Mutations in a nanobody designed against ThiS

The target was the sulfur carrier protein ThiS from Aeromonadales.

Target sequence: MKIRFNQEKDIELKDGTTLIELLKELGLYKDGVAVAIDESIVKKADFENYVLKDGMNVDIFNMVSGG

Starting nanobody, numbered sequentially like the target: QVQLQESGGGLVQAGGSLTLSCAVSGLTFSSVPMGWFRQAPGKEREFVAAIWASGVITYYTDSVKGRFTISRDNAKNTVFLQMNSLKPEDTAVYYCAAIYDSLLDSVERPSRVDYWGQGTQVTVSS

Structure prediction before any mutation:
């Protein structure tokens, strides 16, 4: 399946890939990370169970000040 | 003493298929994103495909999407490029690459590659 990452790149994922798997693989699963999917914030408690779907726009950014 | 050794190149007719392999030693392969780049005569080395450490994430340049498949076998420290529906414009030397800091916004840049293989020639005749 295919997603759009940070409004720049289309990347391919195995079907059934979760948001937490994506973050861990890219080295982005850290405190202060925020995720928007199709411009809606995903709560951190939902990362583990959030199954990514074909055509989603995934934006990943840091919200931690001073870092 | 990191070594990347490509194999599987050769001469093939347009529409044909080849599988490239890259054997990797001297690094913790299962923790390292890998990629394939290619260089046609008279051109700069260009990105073809990347695969992240577990194989969950792959990324391709537009001109090979749907035709090429990157994969890896972490038990054998090997990365592969399956090339189908080959075209004469795919003719190039193909290089295996190891990219420790593979950010999606910079993975396509040859300057971000930490280790290169020696290259294997792929020639597609019309």
């Amino acid at each position: 399946m295919k997603i759009r990452f940070n409004q720049e790149k289309d990347i391919e994922l195995k079907d059934g890939t979760t948001l937490i798997e994506l973050l861990k693989e890219l080295g982005l699963y850290k405190d202060g990370v925020a995720v928007a999917i199709d411009e809606s914030i995903v709560k951190k408690a939902d990362f583990e169970n959030y199954v990514l779907k074909d055509g989603m726009n995934v934006d990943i950014f840091n919200m931690v000040s001073g870092g | 003493q990191v070594q990347l050794q490509e194999s599987g190149g050769g001469l093939v007719q347009a529409g044909g298929s080849l599988t490239l392999s890259c054997a990797v030693s001297g690094l913790t392969f299962s923790s390292v994103p890998m990629g394939w780049f290619r260089q046609a005569p008279g051109k700069e080395r260009e990105f073809v495909a990347a695969i992240w450490a577990s194989g969950v994430i792959t990324y391709y340049t537009d001109s090979v999407k749907g035709r090429f498949t990157i994969s890896r076998d972490n038990a054998k420290n090997t990365v592969f490029l399956q090339m189908n529906s080959l075209k004469p414009e795919d003719t190039a030397v193909y290089y295996c690459a190891a990219i420790y800091d593979s950010l999606l916004d910079s993975v396509e840049r040859p300057s971000r590659v930490d280790y290169w293989g020696q290259g294997t020639q792929v020639t597609v005749s019309s």

All structures and binding effects described here were computed, and none was measured.

The starting design was the first reference, and the first variant combined I57→Y with L104→R. In CDR2, I57 lay against target I11, L13, L22, E25 and L26. In CDR3, L104 rested on target F5, K9, I11 and L26 and made a backbone hydrogen bond to K9. Predicted affinity decreased sharply, and the variant could not be placed reliably on the target. Tyrosine may have crowded a greasy surface, or arginine may have been repelled by K9.

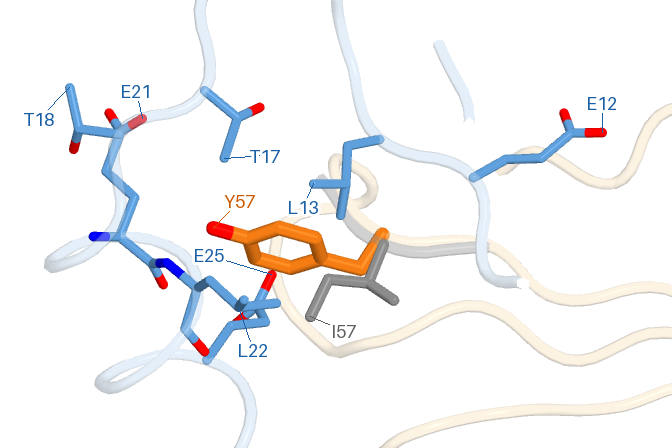
I57→Y laid onto the starting pose near target L13, L22 and E25, with the old side chain gray, the new one orange and target residues blue. Here and below, any dashes link polar atoms that lie close in one sampled model; the text goes by what most predictions agree on, which may be fewer bonds.

Next came V56→A in CDR2, where valine touched target T17 and shared a backbone hydrogen bond with K14. The result was a large predicted gain, and this variant became the reference. Alanine kept the bond and settled against K14. Binder I57 lost touch with target I11 and L26, but CDR3 gained contacts: S102 hydrogen-bonded to the backbone of target G27, L103 reached target L28, and D105 formed a salt bridge with target K9. The smaller side chain probably let the whole nanobody seat differently.

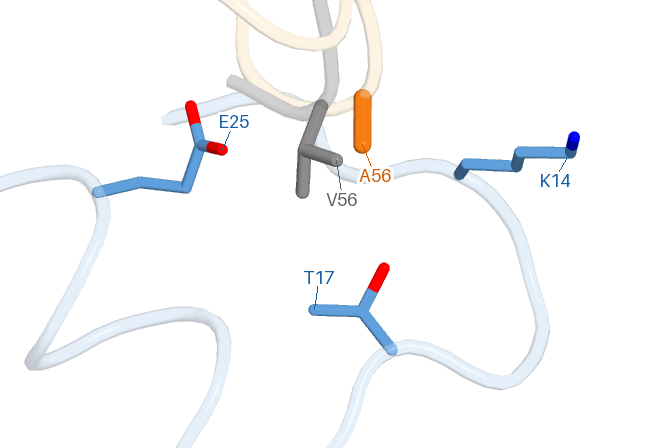
V56→A with target K14, T17 and E25.

L104→I changed the branching of the leucine that now lay on target F5, K9 and I11. This variant was a poorer predicted binder. Isoleucine kept those partners and added L26, yet the recently gained contacts of binder S102, L103 and D105 disappeared. Branching close to the backbone may have nudged CDR3 out of position.

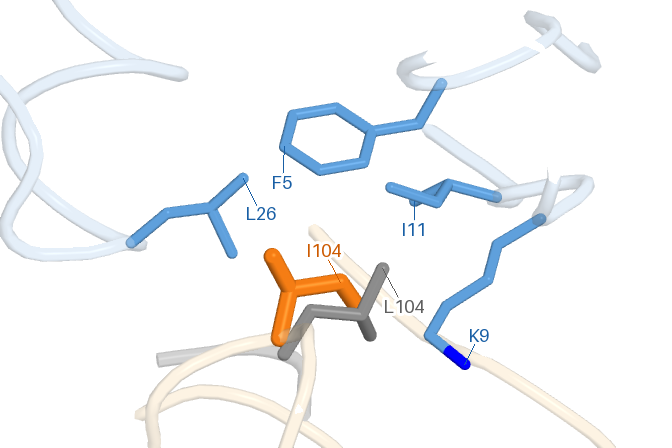
L104→I with target F5, K9, I11 and L26.

A56→P was paired with Y59→R in CDR2. The alanine touched target K14 and bonded to its backbone, while the tyrosine lay along target K9 and D10. Together they were predicted to impair binding severely, and no dependable complex emerged. Proline has no amide hydrogen to donate, which could disrupt backbone pairing, and arginine would bring positive charge toward K9.

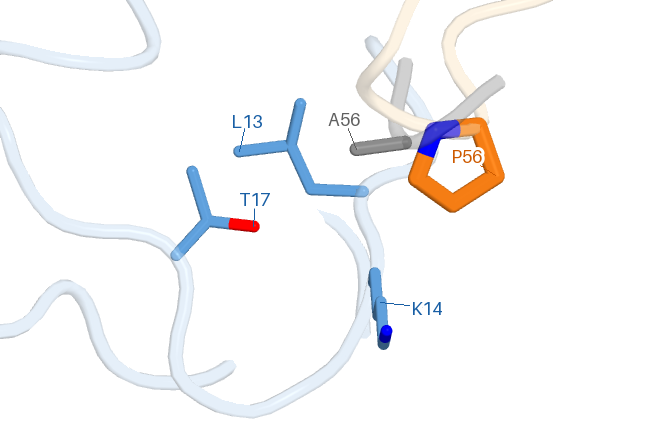
A56→P with target L13, K14 and T17.

D105→L replaced the CDR3 aspartate that formed a salt bridge with target K9. A large predicted loss followed. Leucine only grazed target E8 and K9, so it apparently offered these charged residues little in return for the missing ion pair.

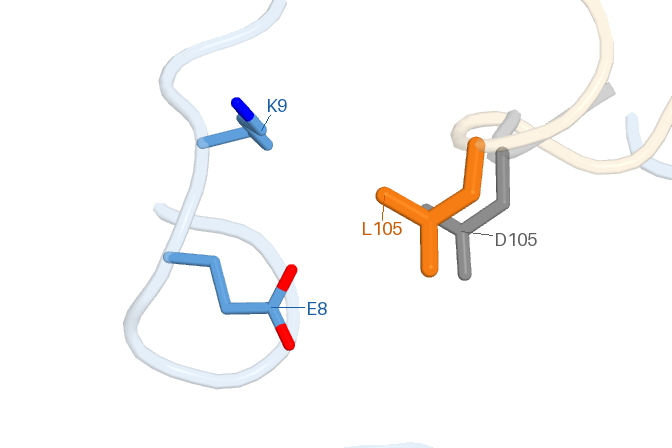
D105→L with target E8 and K9.

Another variant carried I57→L and L103→D. The isoleucine sat against target L13, L22 and E25, and the leucine against target L28. Predicted affinity decreased greatly. Binder L57 reached I11 and L26 as well, but D103 merely brushed target L26, and binder S102 lost its bond to target G27. A carboxylate beside target leucines is a plausible cause, although neither mutation was tested alone.

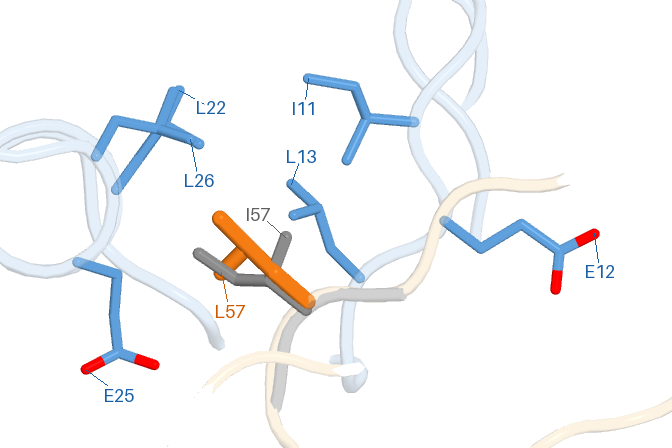
I57→L with target I11, L13, L22, E25 and L26.

A53→R in CDR2 was combined with S102→P in CDR3. The alanine hardly met target E25, whereas the serine lay on target L26 and hydrogen-bonded to the backbone of E25 and G27. This was a much poorer predicted binder, with no trustworthy binding mode. Arginine may have lacked room, or proline may have altered the loop; this variant could not distinguish the two.

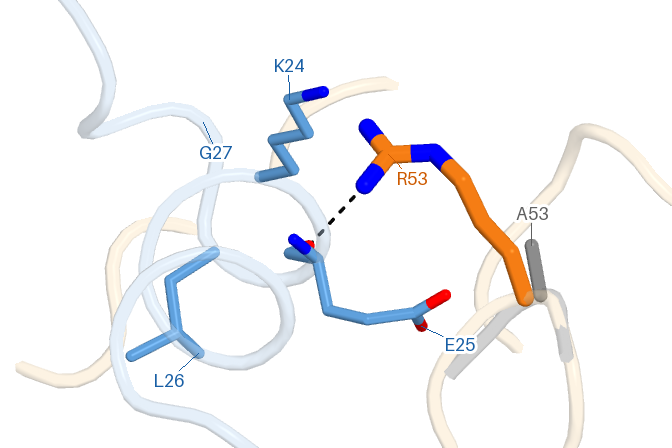
A53→R with target K24, E25, L26 and G27.

I57→V and L104→I were then made together, at the residues covering target L13, L22 and E25 and target F5, K9 and I11, respectively. The pair was predicted to impair binding. The shorter valine no longer reached L22. I104 kept the leucine's partners, but binder S102, L103 and D105 lost the same contacts as with L104→I alone, so that mutation may account for much of the effect.

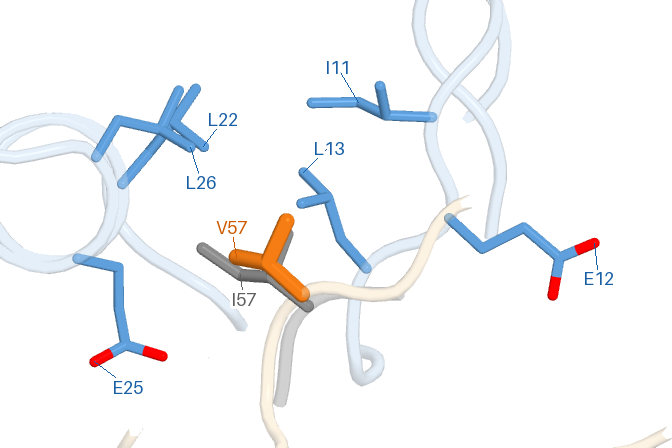
I57→V with target L13, L22 and E25.

Y59→R was next tried by itself, replacing the ring that rested on target K9 and D10. Predicted affinity decreased steeply. Arginine hydrogen-bonded to the backbone of D10 and still lay against K9, but this put like charges close together. Repulsion probably outweighed the new bond, and it may also have contributed when this mutation accompanied A56→P.

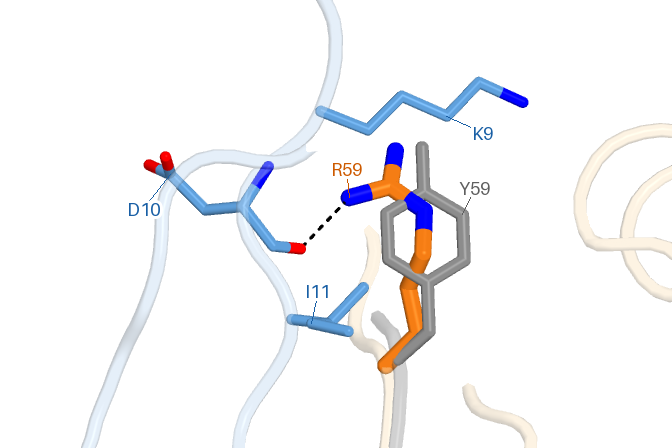
Y59→R with target K9, D10 and I11.

L103→T and L104→F altered adjacent CDR3 leucines, the first touching target L28 and the second target F5, K9 and I11. The outcome was a predicted loss. Phenylalanine kept those partners and, like binder I57, gained target L26. Threonine, however, gave up L28 and only skimmed L26, and binder D105 lost its salt bridge to K9. The extra packing seemingly did not repay these losses.

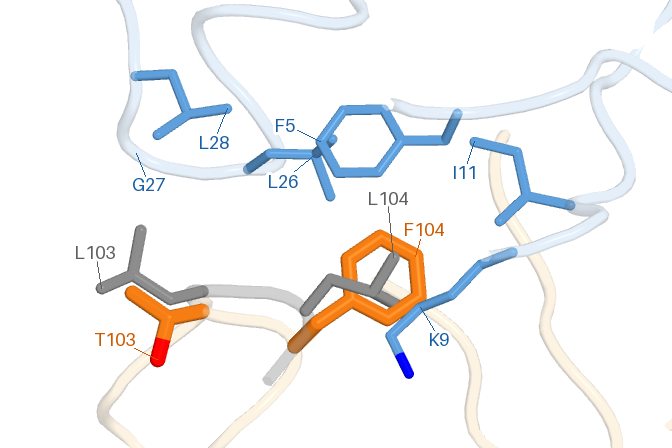
L103→T and L104→F with target F5, K9, I11, L26 and L28.

W52→Y was joined with L104→R. The CDR2 tryptophan covered target E25 and L26 and hydrogen-bonded to the backbone of E25, and the leucine lay on target F5, K9 and I11. The variant was a far poorer predicted binder and had no well-defined position on the target. Both variants containing R104 behaved this way, which cast suspicion on a positive charge there, though the smaller ring at 52 could also have mattered.

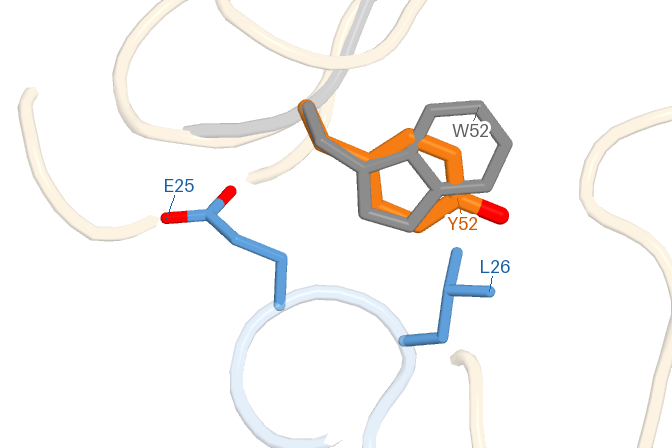
W52→Y laid onto the reference pose beside target E25 and L26.

S54→Y and Y59→W enlarged two CDR2 residues. The serine held target E25 through backbone and side-chain hydrogen bonds, and the tyrosine lay on target K9 and D10. A large predicted loss resulted, without a credible model of the complex. Either ring could have been too bulky, and a tyrosine at 54 would be unlikely to reproduce serine's short reach to E25.

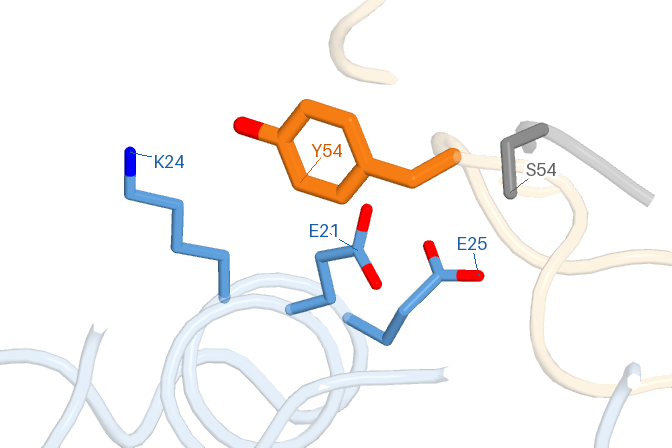
S54→Y with target E21, K24 and E25.

S54→G removed the side chain of that same serine, whose hydroxyl bonded to target E25. Predicted affinity decreased. Glycine retained only the backbone hydrogen bond to E25, suggesting that the hydroxyl made its own contribution, although greater loop flexibility might also have played a part.

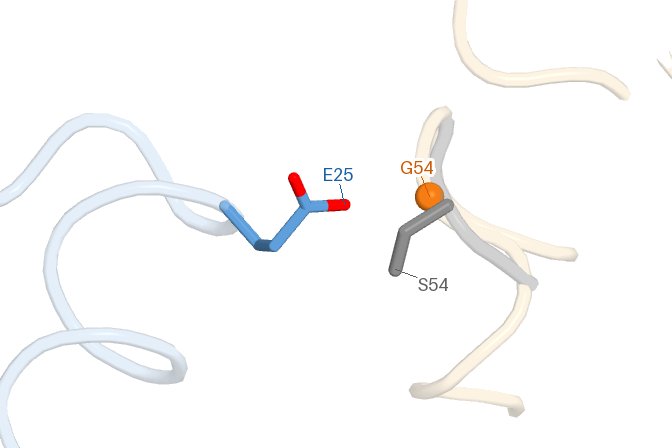
S54→G with target E25.

A56→V restored the original valine in place of the alanine against target K14, and was accompanied by E108→S, at a CDR3 glutamate salt-bridged to target K9. The combination was predicted to impair binding. Valine kept the backbone bond to K14 and returned to target T17, binder I57 regained target L26, and S108 made no lasting contact. Since valine was already known to be less favorable, the cost of losing the salt bridge remained unclear.

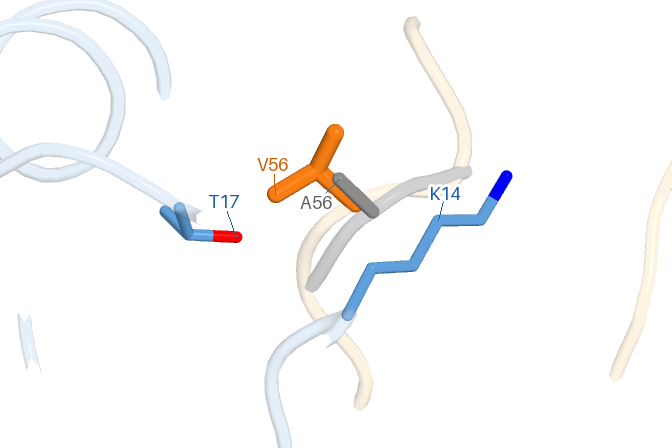
A56→V with target K14 and T17.

S54→G was then combined with L103→T, changing the serine bonded to target E25 and the leucine on target L28. This gave a much poorer predicted binder. Glycine again kept just the backbone bond, and threonine made only glancing contact with target L26. The decline exceeded that of S54→G alone, which suggested that the leucine's hydrophobic reach to L28 was useful.

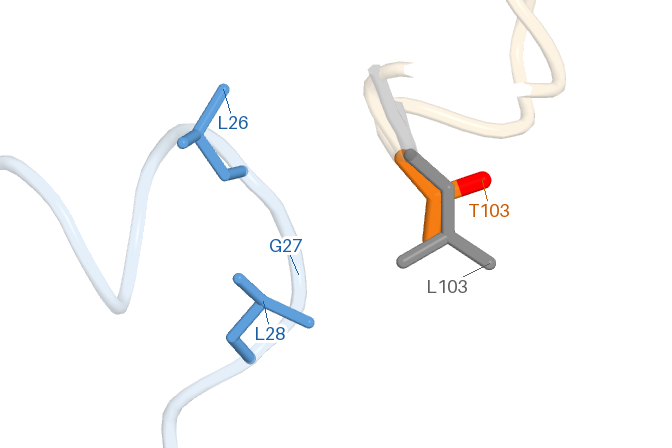
L103→T with target L26, G27 and L28.

L104→Y and D105→E lengthened the leucine on target F5, K9 and I11 and the aspartate paired with K9. Predicted affinity decreased markedly, and the nanobody could not be positioned with confidence. Glutamate preserved the charge, so geometry or the added tyrosine hydroxyl seemed a likelier problem, but the two mutations could not be separated.

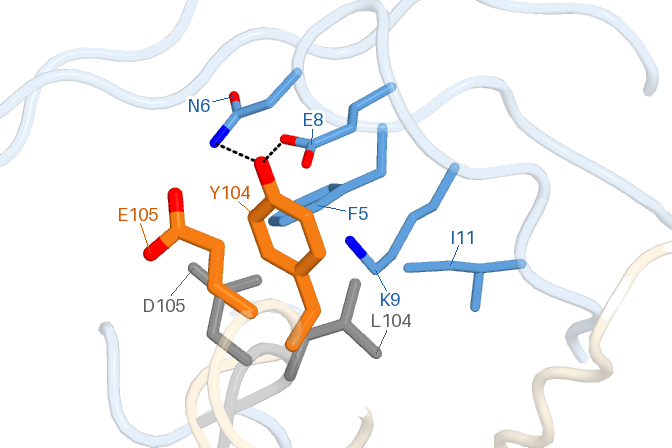
L104→Y and D105→E with target F5, E8, K9 and I11.

S54→Y returned alongside L103→V, replacing the serine that held target E25 and the leucine that met target L28. The predicted loss was large, and again no reliable complex was obtained. This had now happened with both variants containing Y54, consistent with limited room beside E25. The shorter valine may also have fallen short of L28.

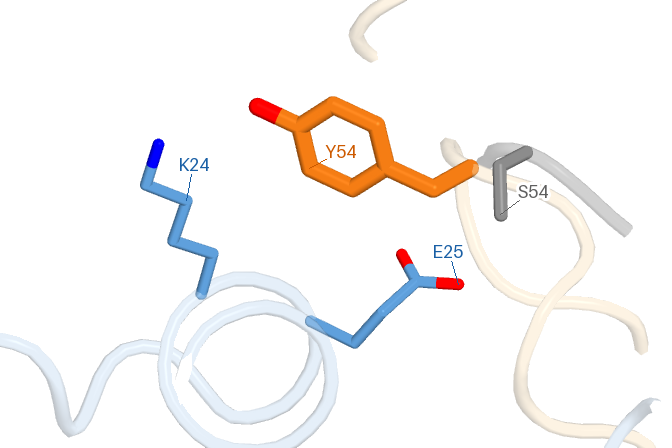
S54→Y with target K24 and E25.

S102→I replaced the serine that lay on target L26 and hydrogen-bonded to the backbone of E25 and G27. It was predicted to impair binding strongly. Isoleucine found no stable contact. Although binder I57 gained target L26, binder L103 left target L28, and both D105 and E108 lost their salt bridges to target K9. Such widespread changes suggested that the bulky, branched side chain displaced CDR3.

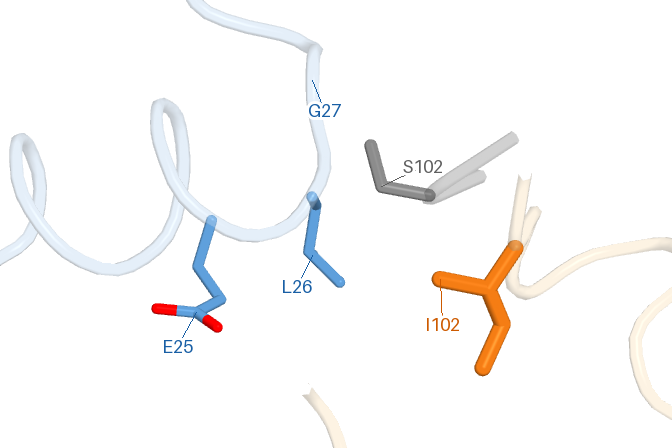
S102→I with target E25, L26 and G27.

T58→R in CDR2 was paired with S102→P. The threonine shared a backbone hydrogen bond with target E12, and the serine touched target L26 while bonding to E25 and G27. Predicted affinity increased, and this variant became the reference. Arginine preserved the backbone bond and added a salt bridge to E12. Proline gave up serine's hydrogen bonds but stayed against L26. The new ion pair, a stiffer CDR3 or both could explain the gain. Proline was tolerated here, making A53→R the likelier problem in the earlier pairing.

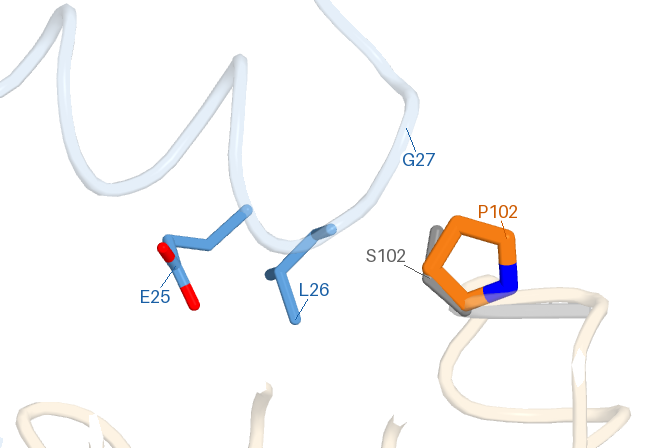
S102→P with target E25, L26 and G27.

That variant was the best overall. Carrying V56→A, T58→R and S102→P, it was a far better predicted binder than the starting design, though its modelled interface was only moderately certain.

Final nanobody: QVQLQESGGGLVQAGGSLTLSCAVSGLTFSSVPMGWFRQAPGKEREFVAAIWASGAIRYYTDSVKGRFTISRDNAKNTVFLQMNSLKPEDTAVYYCAAIYDPLLDSVERPSRVDYWGQGTQVTVSS

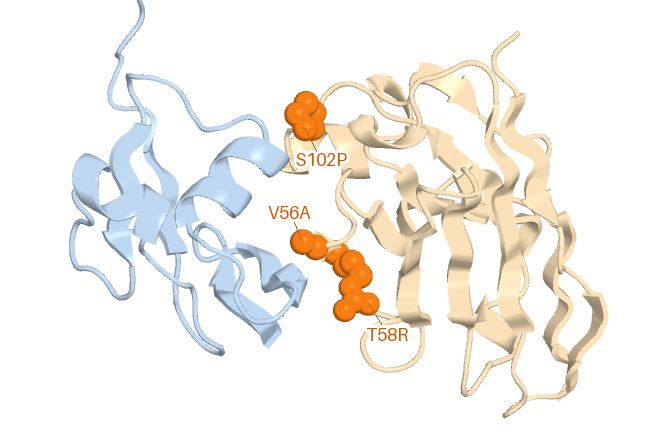
The final complex, with the target pale blue, the nanobody pale orange and side chains that differ from the start as orange spheres.

Against this target, the predictions favor a CDR2 that pairs its backbone with target E12 and K14, using a small alanine at 56 and, in the best design, an arginine at 58 to meet the charge of E12. Target E25 is best served by serine at binder position 54, with A53 adding a backbone bond in the final model. The hydrophobic contacts come from binder W52 on target L26, I57 on L13 and L22, L103 on L28 and L104 on F5. Position 102, beside target L26, appears to suit a compact serine or proline.

Around target K9, the predictions favor neutral packing from binder Y59 and L104, with acidic side chains nearby. E108 supplied the salt bridge in the final model, and D105 was costly to replace with leucine in an earlier one. In the final model the framework also contributed, with Y60 on target E12 and K65 paired with target D10.

The predictions argue against positive charge beside target K9, isoleucine at binder positions 102 or 104, and loss of the hydroxyl at 54. Less certainly, because these came in pairs, they disfavor bulk at 53 or 54, proline at 56 and short polar residues at 103. Extra contact at one position did not ensure a predicted gain, particularly when CDR3 lost its hold elsewhere.